# Replacements in a minibinder against a Tautonia zinc ribbon domain protein

The target is a zinc ribbon domain protein from Tautonia.

Target sequence: MPATVNDLRGLHDLHRRAKAIRDRLESGPKTLAARQRGLEKRRQALEEAREALKHRKADVHRQEMQVQSQRTRVDDLRVKLNAVKKNEEYKAIMSEIAMINNTIAHQEDAILELMQGVETSAAELAAQEAEAARFAGEVEALRVDVETKAEGQRAQLKELEGAIAESESVVPEEDRERYRRTVRGQGDDAFAGVDSHTRACDGCNQVITIQAVSELMNAEHLVYCKTCGRIMYLVED

Starting minibinder: SEEDLTEEEFKERAIAAGRAIPPLREELQAVIERLAGGEDLEDKPFQIRKSILLIHKGEYIFDRAVAGYLRKRAAR

Here is the predicted structure of the unmutated complex.
Amino acid sequence: MPATVNDLRGLHDLHRRAKAIRDRLESGPKTLAARQRGLEKRRQALEEAREALKHRKADVHRQEMQVQSQRTRVDDLRVKLNAVKKNEEYKAIMSEIAMINNTIAHQEDAILELMQGVETSAAELAAQEAEAARFAGEVEALRVDVETKAEGQRAQLKELEGAIAESESVVPEEDRERYRRTVRGQGDDAFAGVDSHTRACDGCNQVITIQAVSELMNAEHLVYCKTCGRIMYLVED
Amino acid sequence: SEEDLTEEEFKERAIAAGRAIPPLREELQAVIERLAGGEDLEDKPFQIRKSILLIHKGEYIFDRAVAGYLRKRAAR
């Protein structure tokens, strides 16, 4: 049986709708995967920041130990001072104590600056951790949304595939092999409407011959555009 | 430098340092109480060490200012 204009237009519409659903089914997981990669990058950066903070704290500790060593020396000198009887020796020890105490004061100022850096880095790390947790929540919400929508889209696609298979029964037996090759190669783009006034293939915009229009009107077999190969159907106002 | 300070400038420094130390000691006590309450027992109490250094700095500044004041007073 030759295909009618309503049958081919309807079949074209079914193919377009199925393509749209397949595209949505493909794009959701790609978007999710990109967001998941972004989350992994943030987690790696957090681990690096945690290690850097650990090293900053170790630097502070090392300098604190240097100060403690100097304080021990001052304590030792103070013990010596109690046993000294000569005024000249007393003055020399007091001068050394003053010099070491001045060094300690400068070292402690440097430690306080390093401690400020640790506090700043810790606050920045805490903010980054909070942002990563928020982002992880967004990725989980997207995962759920993608899966929920995919369930409905797969059901819709199955219905459309069934409708396409049923509608394809209108394709004449002698046309079926070429029809399948065309649809396999071009998908939903395998079809083109032809306006009776312009006589142009809707897919490539080339004007078709009067003979091709006559063949479309006769409806004994599928008519393909000689320029682009699309399956044509007449569109009547 | 400290060597260029007047008797009055040393006195002012000593007063300022002396006023700054009590709030630092109160802050140290608060940090010790938080630590005793179980906060972050595995980490050295960073806040305690910082408070101690701030107090030591204040005390050093105070001591040097007082010593400077007495030197200038003795020289007049």

All structures and binding effects described here are inferred by computation, and none has been observed experimentally.

## Round 1

P23Q/E26R/L54K is predicted to weaken binding greatly relative to the starting design, which remains the current lead. Binder L54, on helix 2, rests against target L112, whereas P23 and E26, on helix 1, have no lasting contact with the target. The variant cannot be placed reliably, so its contacts are unknown. A charged lysine is a poor partner for a leucine, which makes L54K a plausible cause, although the helix 1 replacements may contribute.

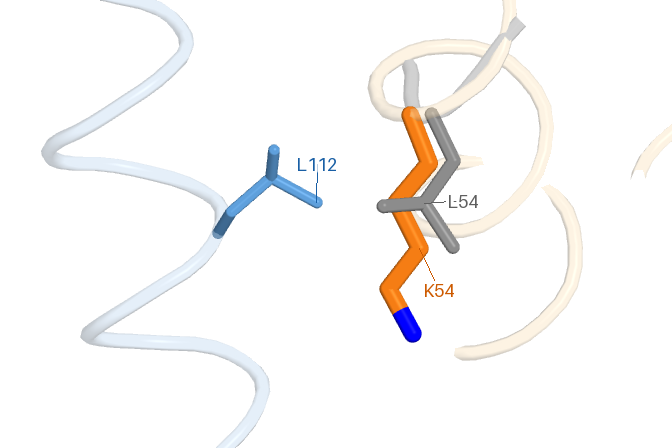
L54K near target L112, overlaid on the earlier design's pose, with the old side chain in gray, the new one in orange and target residues in blue. Here and below, any dashes link polar atoms that lie close in one sampled model; the description keeps to bonds found in a majority of the models.

## Round 2

R25E/L54K/R64K ranks far worse than the current lead and is dropped. Neither binder R25, on helix 1, nor R64, on helix 2, engages the target steadily, and the binding mode again becomes uncertain. L54K recurs with different companions, adding to the suspicion that target L112 needs a nonpolar neighbor.

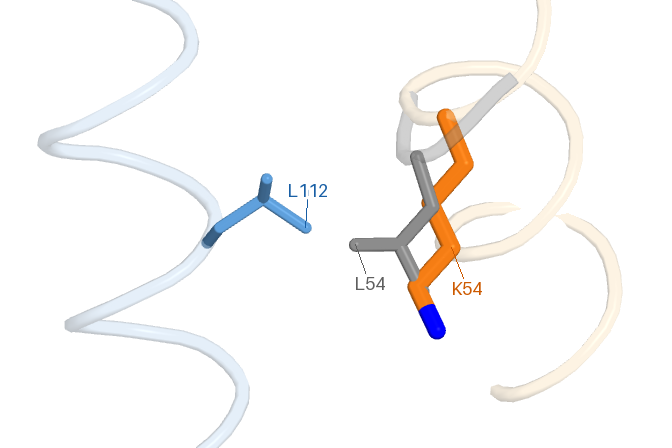
L54K beside target L112.

## Round 3

R49V/K50R/Y60L is much less likely to bind, by the model. In the current lead, binder R49 forms a salt bridge with target E64, K50 lies along target M115 and pairs with E119, and Y60 covers target N101 and A105. Valine cannot form the first bridge, arginine keeps the charge of the second but alters its geometry, and leucine lacks tyrosine's ring and hydroxyl. With no dependable pose for the variant, these effects cannot be separated.

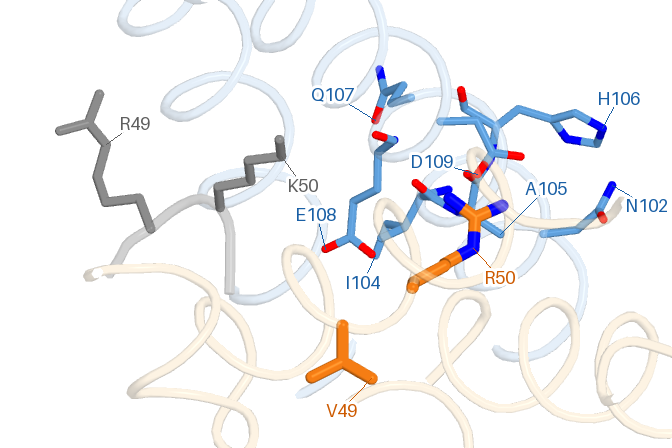
K50R and R49V overlaid on the earlier design's pose, with target residues including A105, E108 and D109.

## Round 4

R49Q/K57L/Y60F underperforms by a wide margin in silico. It removes the positive charges behind the salt bridges from binder R49 to target E64 and from binder K57 to target D109. Phenylalanine preserves the ring at position 60 but gives up its hydroxyl. The model finds no convincing arrangement, perhaps because these acidic target residues are left without countercharges.

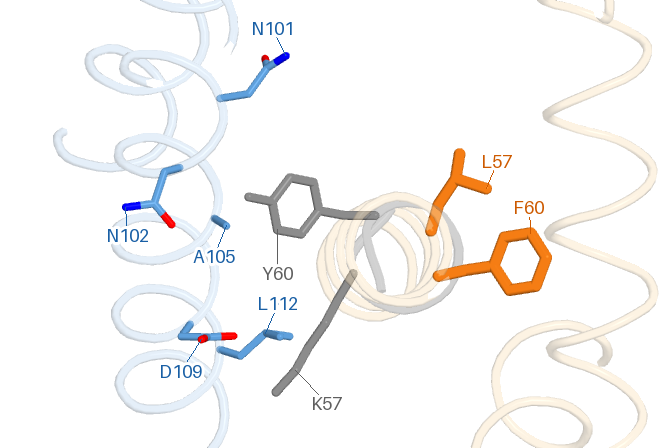
Y60F and K57L overlaid on the earlier design's pose, near target N101, N102, A105 and D109.

## Round 5

Q47K/R49Q/L53I is predicted to impair binding severely. Binder L53 sits at the center of the helix 2 face, against target E108, I111, L112 and M115, while Q47 has no regular partner. Isoleucine is just as hydrophobic as leucine, but it branches nearer the backbone and may fit this surface less well. R49Q also forfeits the charge pairing with target E64, and the variant's uncertain placement leaves either explanation open.

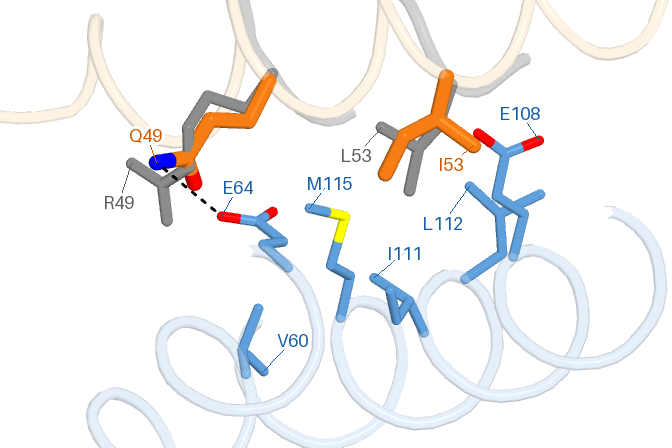
L53I and R49Q with target V60, E64, E108, I111, L112 and M115.

## Round 6

F46L/Q47N/L54K ranks far below the current lead. The ring of binder F46 lies across target M115, V118 and the side chain of E119, a surface that a smaller leucine would probably cover less fully. Q47N shortens a side chain with no stable contact, and L54K again puts a charge where leucine met target L112. No trustworthy complex emerges, and the loss cannot be pinned on F46L.

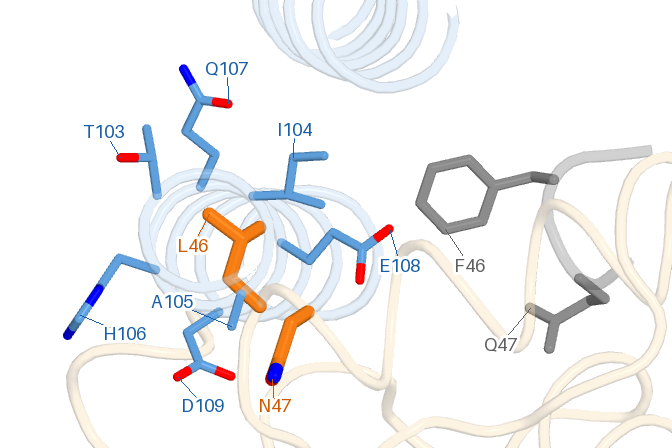
F46L and Q47N overlaid on the earlier design's pose, with target residues T103 through D109.

## Round 7

With R49Y/K50V/L53I, the binder is far less likely to bind, by the model, and its position on the target is unresolved. Binder R49 and K50 each serve a double purpose: the hydrocarbon stem touches the target while the charged tip pairs with a glutamate, target E64 and E119 respectively. Tyrosine and valine can supply nonpolar surface but no charge. L53I may add to the damage by reshaping the central contact.

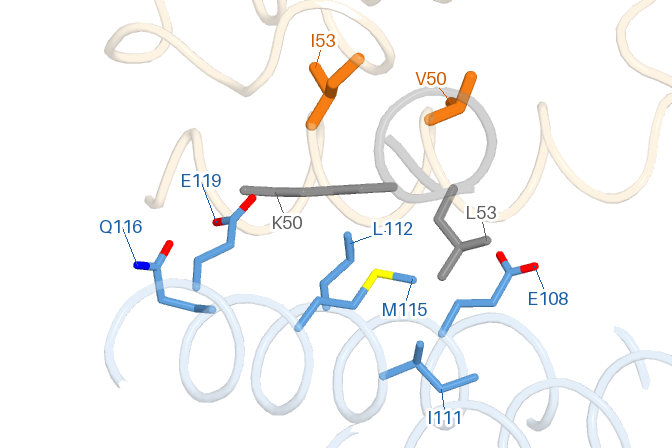
L53I and K50V overlaid on the earlier design's pose, near target I111, L112, M115 and E119.

## Round 8

L35D/Q47R/S51T is predicted to improve binding, and this variant becomes the current lead. Binder position 35 lies in a loop and positions 47 and 51 on helix 2. None holds a steady contact with the target before or after, so the contacts do not explain the gain. Aspartate may suit the loop better than leucine, but no replacement is tested alone.

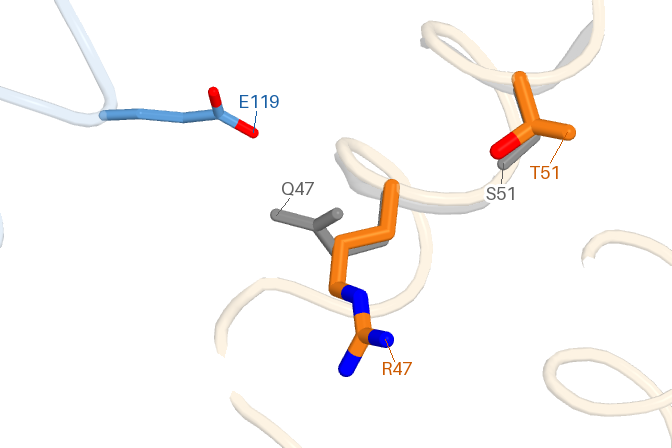
Q47R and S51T with target E119.

## Round 9

Added to the new lead, Q29E/A36V/H56R ranks about the same and is not kept. Binder H56 hydrogen-bonds to target R71. Arginine in its place forms a salt bridge with target E108, but it also lies against R71, bringing like charges together. Attraction and repulsion may roughly cancel. Binder positions 29, on helix 1, and 36, in the loop, stay out of steady contact.

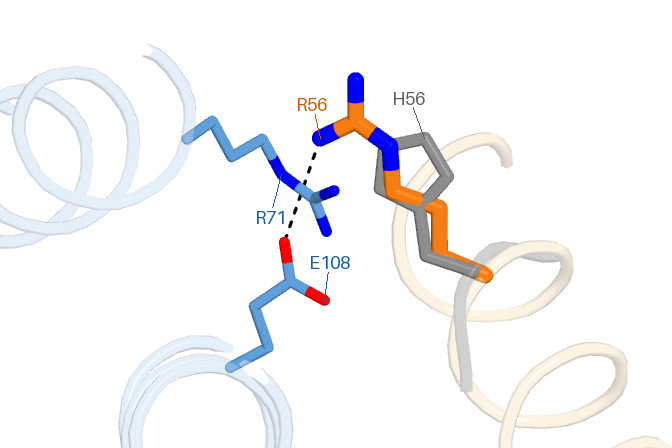
H56R with target R71 and E108.

## Round 10

K50F/L54I/Y60A is predicted to weaken binding sharply. In the current lead, binder Y60 touches target N101, N102 and A105 and hydrogen-bonds to N102, and alanine removes almost all of that side chain. Phenylalanine at position 50 cannot keep the salt bridge to target E119, while L54I changes the shape presented to target L112. Any of these could account for the lack of a credible pose.

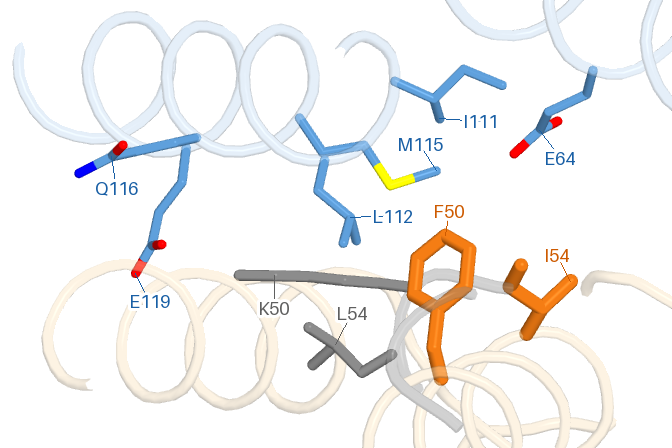
K50F and L54I with target residues including L112, M115 and E119.

## Round 11

K11L/A20K/L54K heavily underperforms the current lead in silico and cannot be positioned with confidence. Binder K11 and A20 belong to helix 1 and make no persistent contact, so L54, next to target L112, is the only interface residue altered. Every variant carrying L54K has fared badly, which supports a need for a hydrophobic side chain here, though the replacement never appears alone.

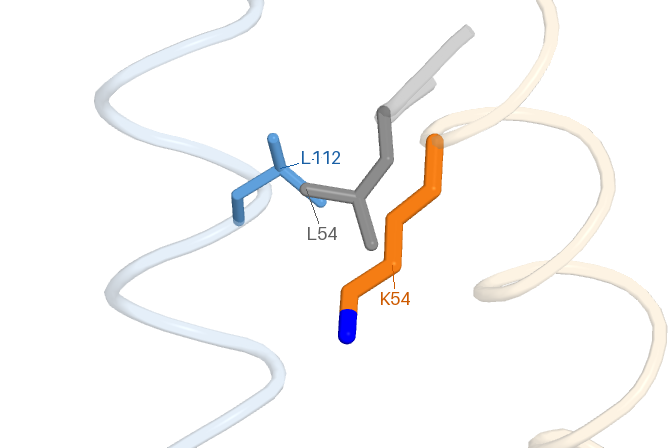
L54K next to target L112.

## Round 12

A20K/R47Q/L70E outperforms the current lead in silico and takes its place. Binder position 47 returns to glutamine and now hydrogen-bonds to target E119, where arginine had no steady partner. The unchanged binder H56 also gains contact with target E108. Positions 20 and 70 remain off the interface.

The starting design had Q47 without this bond, so the interaction seems to depend on the surrounding sequence, and R47Q cannot take sole credit. The presence of A20K here also suggests that it was not the main problem in round 11.

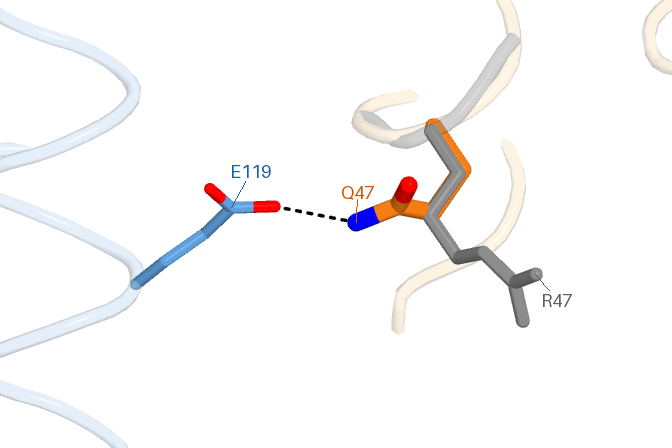
R47Q beside target E119.

## Round 13

G18A/P45E/I61N ranks far worse than the current lead, and no reliable binding mode is found. Binder G18, on helix 1, and P45 and I61, on helix 2, all lack steady target contacts, so the interface offers no explanation. An effect on the binder's own fold is possible, since even one added methyl group can crowd a tight site occupied by glycine.

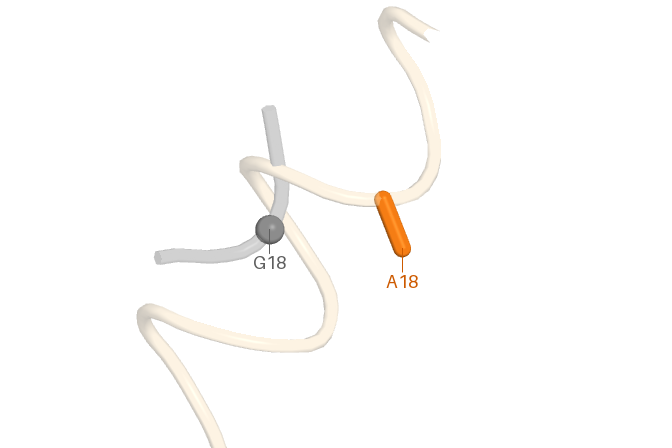
G18A overlaid on the earlier design's pose, with no target residue near enough to draw.

## Round 14

K11R/R19L/E26R is predicted to impair binding greatly. All three positions lie on binder helix 1, and none touches the target consistently in either design. R19L removes a charge and E26R reverses one, which could disturb interactions within the binder, but the contacts leave the loss unexplained. E26R was also part of the poorly ranked variant in round 1.

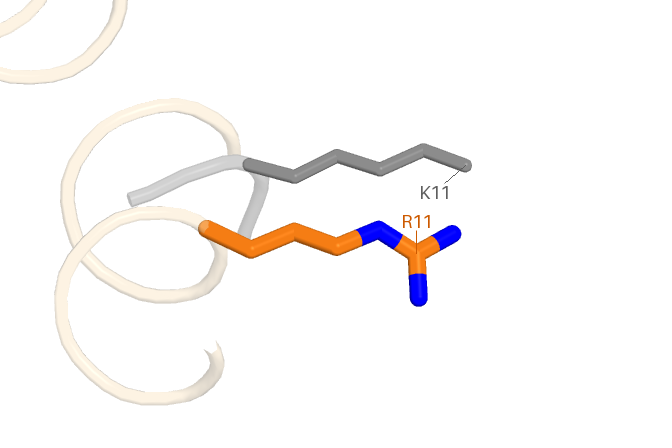
K11R, with no target residue within drawing range.

## Round 15

The model makes F46L/H56R/Y60F much less likely to bind than the current lead. In that design, binder H56 hydrogen-bonds to both target R71 and E108, and the Y60 side chain meets target N102 and A105, with a hydrogen bond to N102. The variant has no dependable pose. Because H56R was tolerated in round 9, albeit in an earlier lead, the likelier causes are the lost tyrosine hydroxyl and the reduced coverage of target M115 and V118 by position 46.

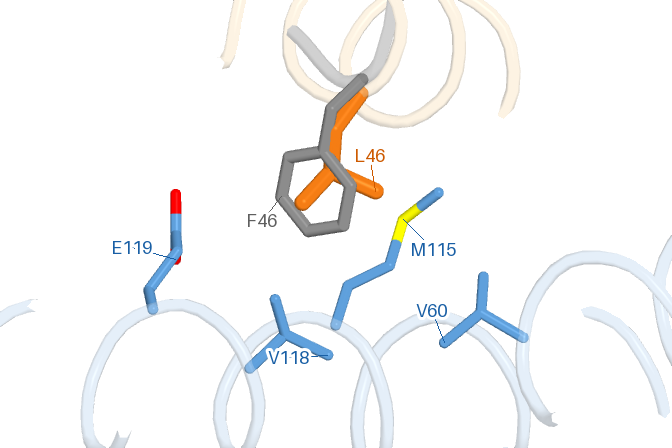
F46L overlaid on the earlier design's pose, near target V60, M115, V118 and E119.

## Round 16

K11R/P45E/I61N is predicted to strengthen binding and becomes the current lead. None of these binder positions makes a steady target contact before or after, so the benefit is presumably indirect. Glutamate in place of proline may regularize the early part of helix 2.

This variant differs from that of round 13 only in carrying K11R instead of G18A, which points to G18A as the likely liability there. Similarly, its tolerance of K11R shifts suspicion in round 14 toward R19L or E26R.

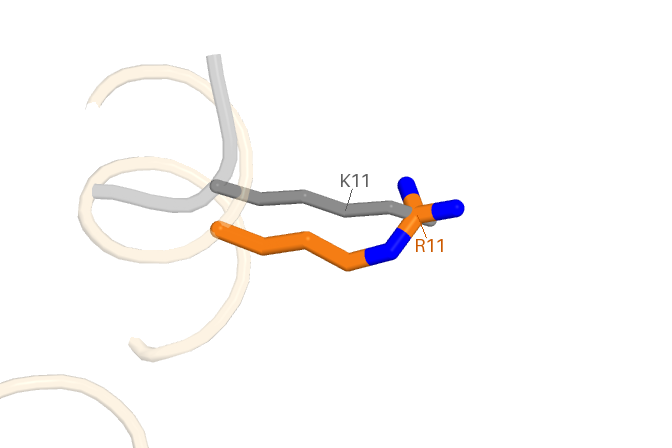
K11R, drawn without target residues because none lies close by.

## The final design

The round 16 variant is the best overall, ranking far better than the start, and its interface is predicted with confidence. It carries K11R/A20K/L35D/P45E/S51T/I61N/L70E, with position 47 back at its original glutamine. None of the retained replacements is in steady contact with the target.

Final sequence: SEEDLTEEEFRERAIAAGRKIPPLREELQAVIERDAGGEDLEDKEFQIRKTILLIHKGEYNFDRAVAGYERKRAAR

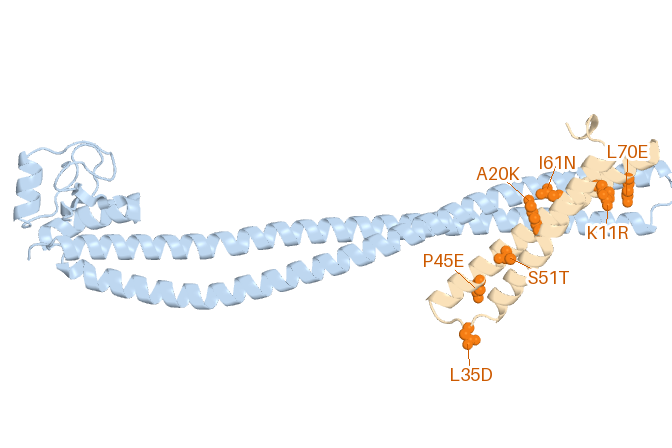
The final complex, with the target in pale blue, the binder in pale orange and side chains that differ from the start as orange spheres.

## What the target wants from a binder

The predictions favor a single binder helix with a hydrophobic center: F46 against target M115 and V118, L53 against I111, L112 and M115, and L54 against L112. Around it they favor complementary charges, with binder R49, K50 and K57 pairing with target E64, E119 and D109, respectively. In the final design, binder E42 also forms a salt bridge with target K57.

Hydrogen-bonding side chains complete the modelled interface. Binder Q47 meets target E119, H56 links target R71 and E108, and Y60 bonds to target N102 while lying against A105. Arginine at position 56 appears tolerable but brings no evident gain.

The predictions argue against lysine at binder position 54, loss of positive charge at 49, 50 or 57, smaller side chains at 46 or 60, and isoleucine in place of the interface leucines. Away from the interface, G18A, R19L and E26R are also suspect. Since replacements always come in groups, each warning is an inference, and the one against L54K recurs most often. The predicted gains all come from keeping the original contact residues and adjusting the positions around them.